Designing a nanobody against a Trichococcus acyltransferase

The target is an acyl-CoA N-acyltransferase from Trichococcus, or possibly one domain of it. The binder is a nanobody, numbered sequentially along its chain rather than by an antibody scheme.

Target sequence: MLHFEWTQNLKSKTYKDALDIRKEVFVEEQQVPVSIEIDDLEDKTLHLVGYEESIPVATARIYPMENGKYKVQRVAIRKAAREKKYGSILMQEIERHVRELGGKRLFLGAQNHAIGFYEKVGYTICGEEYEEAGILHHDMDKIL

Starting nanobody: EVQLVESGGGLVQAGGSLRLSCVASGIDLRFNPMAWYRQPPGNERDWVATIPLDSKNYADSVKGRFTVSRDNAKNTLYLQMNSLEPEDTATYYCWDVNRHIWGQGTLVTVSS

Computed backbone of the complex, before any changes:
């Protein structure tokens, strides 16, 4: 069972926990340069961390856009916490929270290997393949 | 302790305007997404508007007529309501999205 916390305060423990997961998964594991991983949207996004007991294991951030659209970014599960269905639980929490914010549409750029996962949680491909940070992606969305 | 106190409700004729206020204490509105909801008589609470960070989102029924805003110096959330219709009659609540905390509400009655 995960306990979830949201923050937009970059000085919070929750935000520091989100960065630790992102550094493990994107910087160390996927070799994304830090200058790309930590960007100028940090203070323009709502950050989410999922805790197993008190241990931060999952994260994402959402970027509020116009017309009820929210872009989901930086979806990550710690390596040691994978294979426990935490990815699906994380996406369900994002959807629950965005509905409470009055959101109409969730949108994300999926790495190609993750498309199947996002399809299982109700996203649909909505764009052509593209490359970002050396990794191939497709845009996907879910209408709420 | 977080407290949200709404004010500015009242009786208004159709086509009129009101401005609602929600004064917050115990939280900083710069760091907490806020929403307005309304509860028409005998009905459930309906979402009206949200101001996550500086973005603003509105329910279709109020878009173009209502404006949500925030005054950070006063830690106060506002809802400017123009072109009011009888269907806008409801108790209006501000809501701390992250903490799931409601204010006590302020009644708006729109007469024909």
């Amino acid at each position: 069972m995960l306990h979830f916390e949201w923050t937009q305060n970059l000085k919070s423990k929750t935000y520091k926990d989100a960065l630790d997961i992102r550094k493990e998964v994107f910087v160390e594991e996927q070799q994304v340069p830090v200058s790309i991983e930590i960007d100028d949207l940090e203070d323009k996004t709502l950050h989410l961390v999922g805790y197993e007991e008190s241990i931060p294991v999952a994260t994402a951030r959402i970027y509020p856009m116009e017309n009820g659209k929210y872009k989901v970014q930086r979806v990550a599960i710690r390596k040691a916490a994978r294979e426990k269905k935490y990815g699906s639980i994380l996406m369900q929490e994002i959807e629950r929270h965005v509905r409470e914010l009055g959101g109409k549409r969730l949108f994300l750029g999926a790495q190609n290997h993750a498309i199947g996962f996002y399809e299982k949680v109700g996203y649909t491909i909505c764009g052509e393949e593209y490359e970002e940070a050396g990794i191939l992606h497709h845009d996907m969305d879910k209408i709420l | 302790e977080v407290q949200l106190v709404e004010s500015g409700g009242g009786l208004v004729q159709a086509g009129g305007s009101l401005r609602l206020s929600c004064v917050a204490s115990g939280i900083d509105l710069r760091f907490n997404p806020m929403a307005w909801y309304r509860q028409p008589p005998g009905n459930e609470r309906d979402w009206v508007a949200t101001i996550p960070l500086d973005s603003k989102n509105y329910a279709d029924s109020v878009k173009g007529r209502f404006t949500v805003s925030r005054d950070n110096a006063k830690n106060t959330l506002y809802l400017q309501m123009n072109s009011l219709e009888p269907e806008d009659t409801a108790t209006y609540y501000c809501w701390d999205v992250n903490r799931h905390i409601w204010g006590q509400g302020t009644l708006v009655t729109v007469s024909s």

The site on the target combines a helix running through Arg96, His97, Glu100 and Leu101 with strand residues, including Trp6, Leu46, Pro64 and Tyr70, and the loops around Gln8, Lys44 and Gly68. At the start, the binder's CDR1 meets Gln8 and Asn9, its CDR2 spans the Pro64 region, and its CDR3 and framework lie against the helix. All structures and outcomes here are model predictions, and experiments might show something different.

1. With T50I/P52L in CDR2, the candidate scores below the starting design. Binder Thr50 had packed against target Leu101 and hydrogen-bonded to its backbone, while binder Pro52 rested on target Pro64. Isoleucine has no hydroxyl to offer, which may matter, but the candidate has no reliable placement and neither mutation can be singled out.

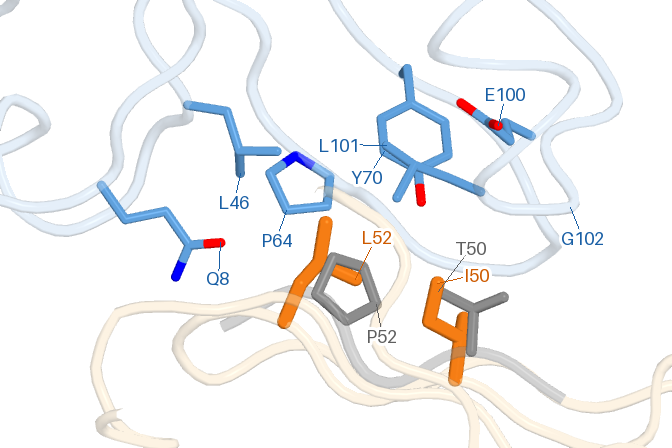
T50I/P52L near target Pro64 and Leu101, with old side chains gray, new ones orange and target residues blue. Each close-up shows one of several predicted models, with close polar atoms joined by dashes; the text counts only contacts that most of the models share.

2. P52M is predicted to be advantageous and is carried forward. Binder Met52 keeps the contact with target Pro64 and reaches Leu46, although neighbouring binder Leu53 gives up both. Binder Trp47 also gains a hydrogen bond to the target's Leu101 backbone. A long, flexible, nonpolar side chain probably fills this hydrophobic patch better than proline.

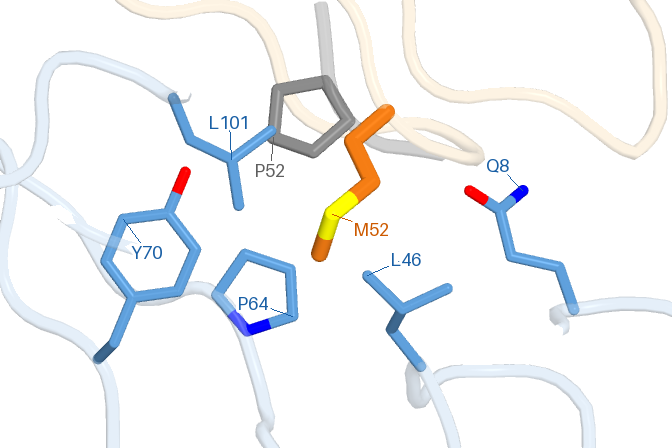
P52M among target Leu46, Pro64, Tyr70 and Leu101.

3. N32I/P33L in CDR1 scores far below the best design so far. Binder Asn32 only grazed target Gln8, and binder Pro33 lay against target Leu101. Replacing proline may disturb the loop's shape, but with no dependable model of the complex this remains a guess.

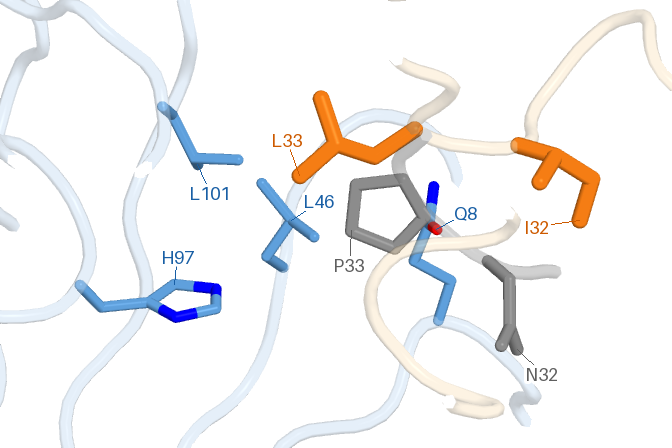
N32I/P33L with target Gln8, Leu46, His97 and Leu101.

4. The modelled interface improves with N32T, which is kept. Binder Thr32 brushes target Gln8 just as asparagine did, and binder Pro33 loses its contact with target Leu101. The contacts do not explain the gain; an effect on loop conformation is one possibility.

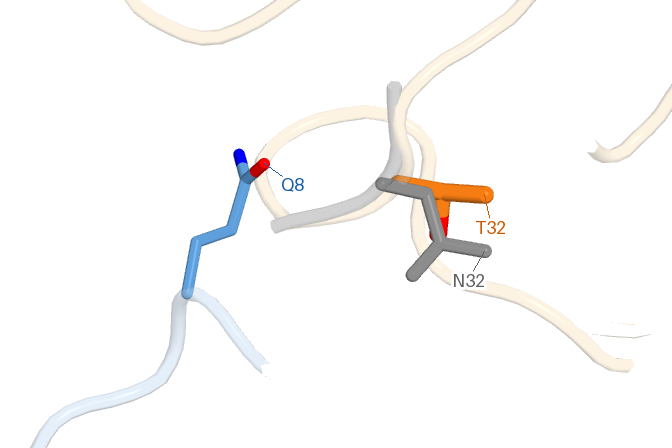
N32T beside target Gln8.

5. F31S/T32V makes the modelled interaction weaker. Binder Phe31 had packed against target Asn9, whereas Ser31 makes only a backbone hydrogen bond to target Gln8. Binder Val32 stays peripheral, and binder Met52 loses touch with target Leu101. Removing the ring may cost useful packing, though valine could share the blame.

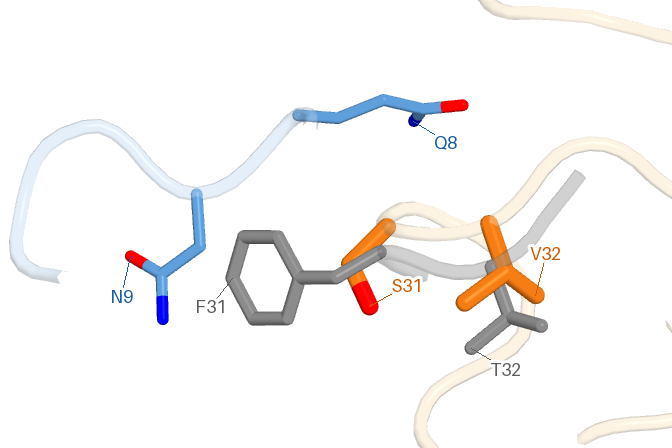
F31S/T32V next to target Gln8 and Asn9.

6. The pair F31Y/N98I is predicted to be damaging. Binder Tyr31 preserves the packing on target Asn9 and adds a backbone hydrogen bond to Gln8. In CDR3, binder Ile98 still meets target Trp6 but lacks the hydrogen bond that Asn98 made to target His97. That missing bond is a plausible cause, although this candidate does not isolate it.

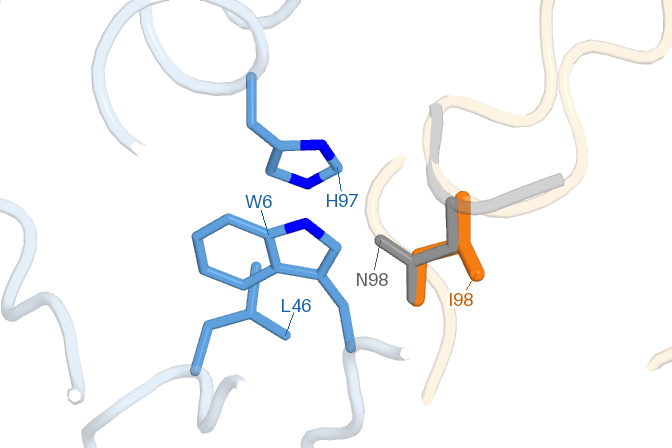
N98I with target Trp6, Leu46 and His97.

7. With F31K alone, the modelled interface deteriorates sharply. Binder Lys31 forms a backbone hydrogen bond to target Gln8 but gives up phenylalanine's packing on Asn9, and its charge finds no partner. This suggests that nonpolar contact here is worth more than the backbone bond.

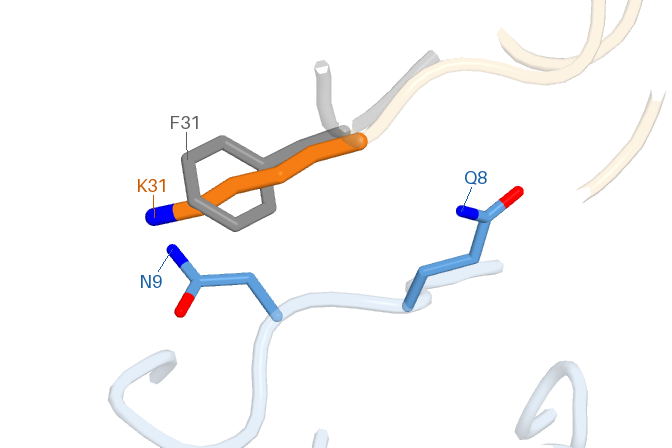
F31K beside target Gln8 and Asn9.

8. T32I/N98G scores well below the best design so far. Binder Ile32, like threonine, hardly reaches target Gln8. Binder Gly98 loses both the packing on target Trp6 and the hydrogen bond to His97, making it the likelier culprit, and glycine may also loosen CDR3. A contribution from isoleucine cannot be excluded.

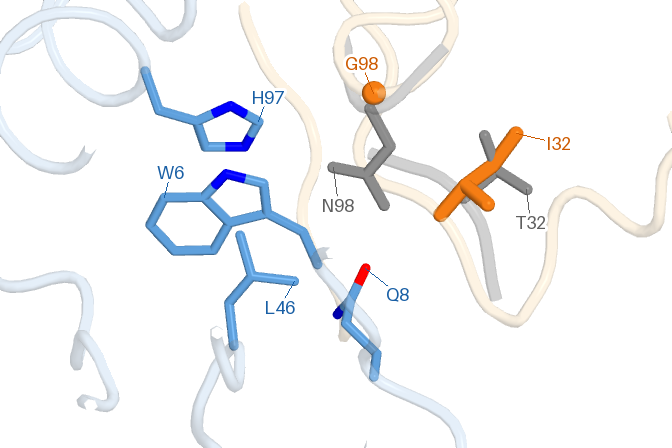
T32I/N98G with target Trp6, Gln8, Leu46 and His97.

9. T50V/L53H is predicted to be severely damaging, and its binding position is uncertain. Valine removes the hydroxyl of binder Thr50, beside the target's Leu101 backbone. Histidine puts a polar ring where binder Leu53 lay across target Gln8, Lys44, Thr45 and Pro64. Either could be responsible.

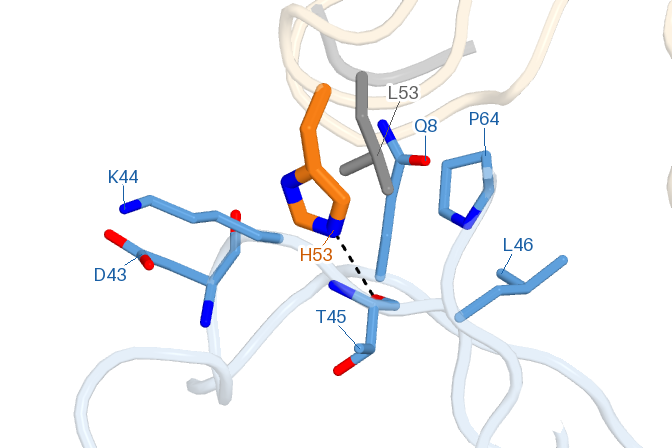
L53H near target Gln8, Lys44, Thr45 and Pro64.

10. Under L29F/T32N, the modelled interaction gets weaker. Neither leucine nor phenylalanine at binder position 29 makes lasting contact with the target, and the restored binder Asn32 skims target Gln8. The result fits the earlier preference for threonine, but the contacts do not explain it, and Phe29 may contribute.

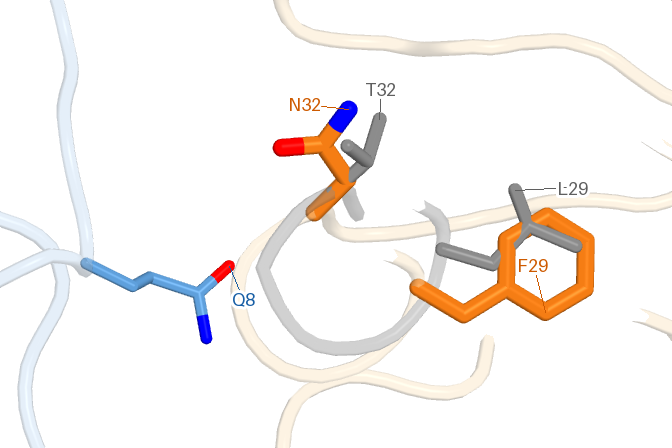
L29F/T32N with target Gln8.

11. H100R in CDR3 scores above the best design so far and replaces it. Binder His100 had hydrogen-bonded to target Arg96 and Glu100. Binder Arg100 forms salt bridges with target Glu93 and Glu100 and packs against Arg96. Pairing with the glutamates apparently outweighs the repulsion between the two arginines.

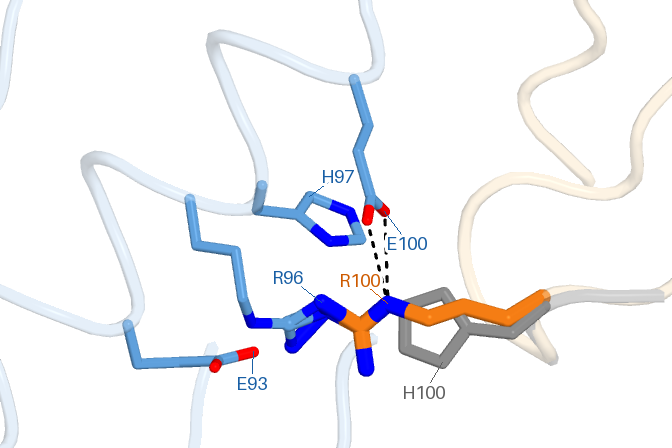
H100R facing target Glu93, Arg96, His97 and Glu100.

12. The modelled interface deteriorates markedly with N98S/R100K. The shorter binder Ser98 makes only glancing contact with target Trp6 and His97. Binder Lys100 loses both salt bridges yet remains near the positive charge of target Arg96. Charge alone seems unable to replace arginine's reach and broad guanidinium group, though both mutations remove contacts.

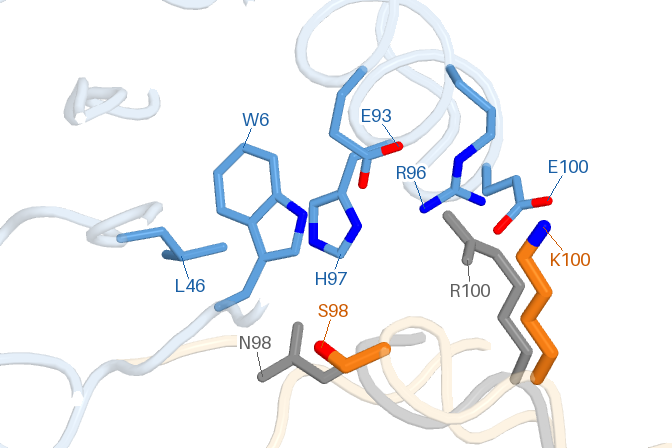
N98S/R100K with target Trp6, Glu93, Arg96, His97 and Glu100.

13. R100G is predicted to be highly damaging. Binder Gly100 has no persistent contact with the target, so the salt bridges to target Glu93 and Glu100 and the packing on Arg96 all vanish. This single mutation shows how much the model depends on that side chain, even with its repulsion from Arg96.

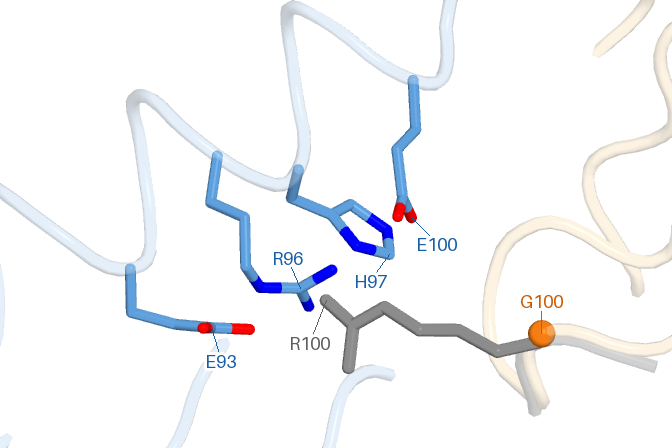
R100G opposite target Glu93, Arg96 and Glu100.

14. S55V in CDR2 is predicted to be tolerated, scoring about the same, and is not adopted. Binder Val55 rests on target Pro64 as serine did. Binder Asn57 gains hydrogen bonds to the backbone of target Met65 and Asn67, but binder Met52 loses target Tyr70 and Leu101, and binder Asp60 loses its salt bridge to target Lys104. The gains and losses may simply cancel.

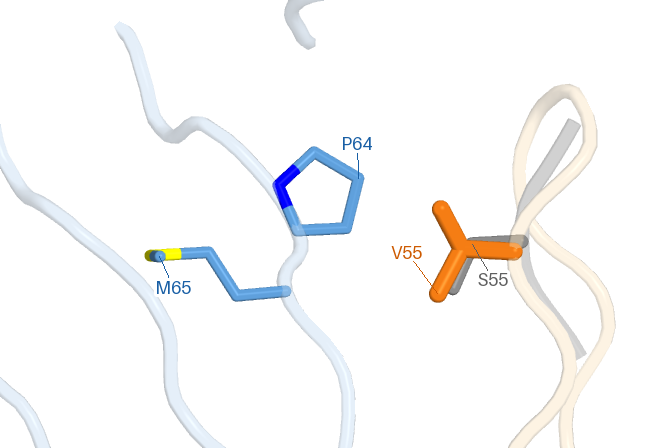
S55V beside target Pro64 and Met65.

15. The candidate carrying L53N/V97M scores far below the best design so far and has no trustworthy docked structure. Asparagine removes nonpolar surface from binder position 53, which faced target Lys44, Thr45 and Pro64. Methionine may be too long for the space binder Val97 filled against target His97, Glu100 and Leu101. Both explanations are tentative.

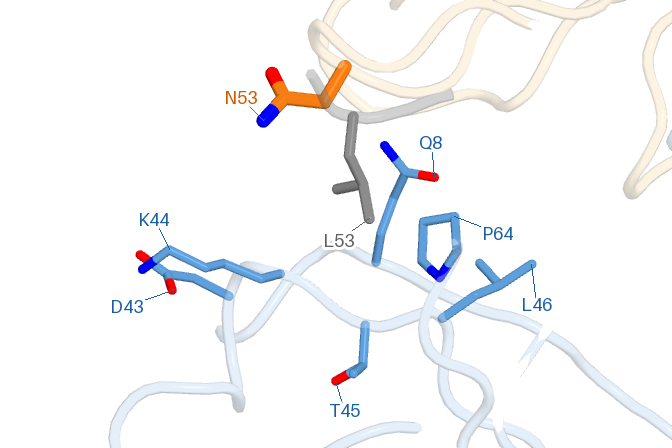
L53N laid onto the earlier design's pose, near target Lys44, Thr45 and Pro64.

16. With F31L/L53I, the modelled interaction gets stronger, and both mutations are carried forward. Binder Leu31 packs against target Gln8 as well as Asn9, so an aromatic ring appears unnecessary there. Binder Ile53 keeps target Lys44, Thr45 and Pro64 while releasing Gln8. The two nonpolar side chains may divide this surface more comfortably, but their separate contributions are unknown.

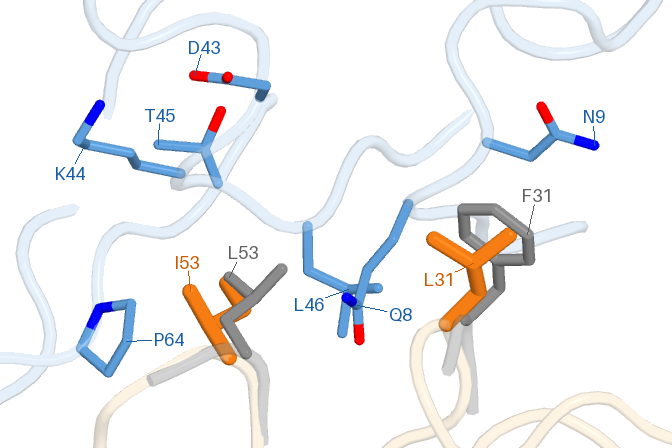
F31L/L53I with target Gln8, Asn9, Lys44, Thr45 and Pro64.

17. P33N makes the modelled interaction much weaker. Binder Asn33 retains proline's contact with target Leu46, adds Leu101 and hydrogen-bonds to Gln8. However, binder Met52 loses target Leu46, and binder Ile53 loses target Lys44 and Thr45. Proline's rigid, nonpolar ring may help seat CDR2, so local gains can mislead.

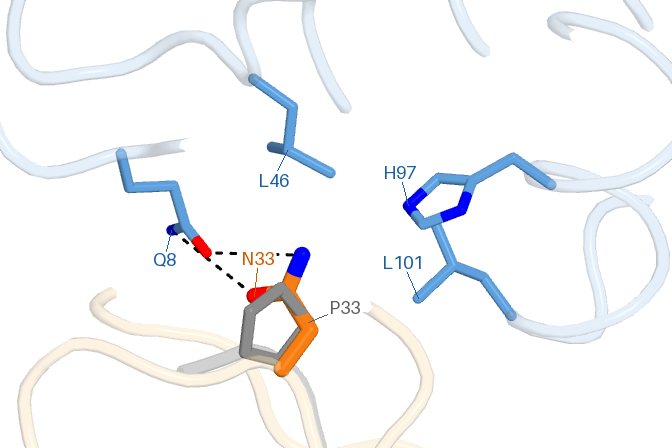
P33N among target Gln8, Leu46, His97 and Leu101.

18. I53Y/S55V is predicted to be advantageous, and the pair is kept. Binder Tyr53 leaves target Pro64, spreads across Gln8, Asp43, Lys44 and Thr45, and hydrogen-bonds to the Thr45 backbone. Binder Val55 covers target Pro64 and Met65, while binder Asn57 gains bonds to the backbone of target Met65, Asn67 and Gly68. Since S55V alone was neutral earlier, the gain probably comes from tyrosine, whose broad ring and hydroxyl suit this polar loop, or from the combination.

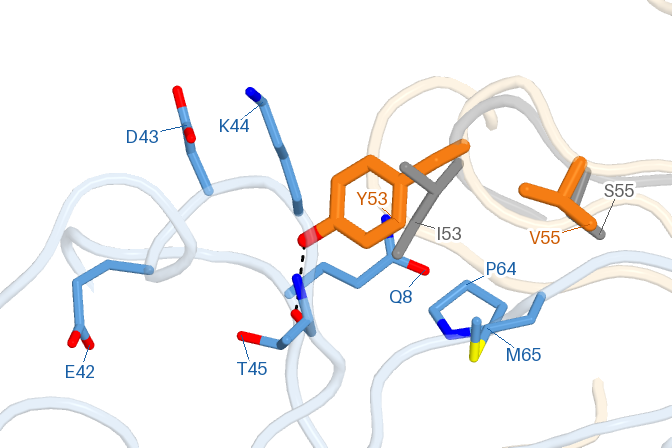
I53Y/S55V with target Gln8, Asp43, Lys44, Thr45, Pro64 and Met65.

This last candidate is the best overall. It carries F31L/N32T/P52M/L53Y/S55V/H100R relative to the start, scores far above it, and has a confidently predicted interface.

Final nanobody: EVQLVESGGGLVQAGGSLRLSCVASGIDLRLTPMAWYRQPPGNERDWVATIMYDVKNYADSVKGRFTVSRDNAKNTLYLQMNSLEPEDTATYYCWDVNRRIWGQGTLVTVSS

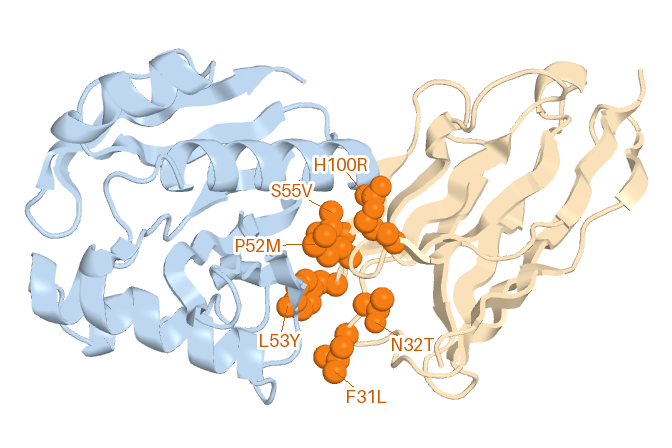
The whole final complex, with the target pale blue, the binder pale orange and side chains that differ from the start as orange spheres.

The predictions favor a nonpolar centre with specific polar contacts around it. Binder Met52 covers target Leu46, Pro64, Tyr70 and Leu101, while binder Trp47, Thr50 and Val97 also enclose Leu101. Binder Tyr37, Trp47, Thr50 and Asn57 hydrogen-bond to exposed target backbone. At the edge, the models favor tyrosine at binder position 53 with valine at 55, a nonpolar residue such as leucine at 31, threonine at 32 and proline at 33. Along the helix, they favor binder Asn98 against target Trp6 and His97, and binder Arg100, whose salt bridge to target Glu100 persists in the final model.

The clearest things to avoid, by these predictions, are lysine at binder position 31, asparagine at 33 and glycine at 100. Replacing binder Thr50, Val97 or Asn98, or placing histidine or asparagine at 53 or lysine at 100, also looks unfavorable, although that evidence comes only from paired mutations.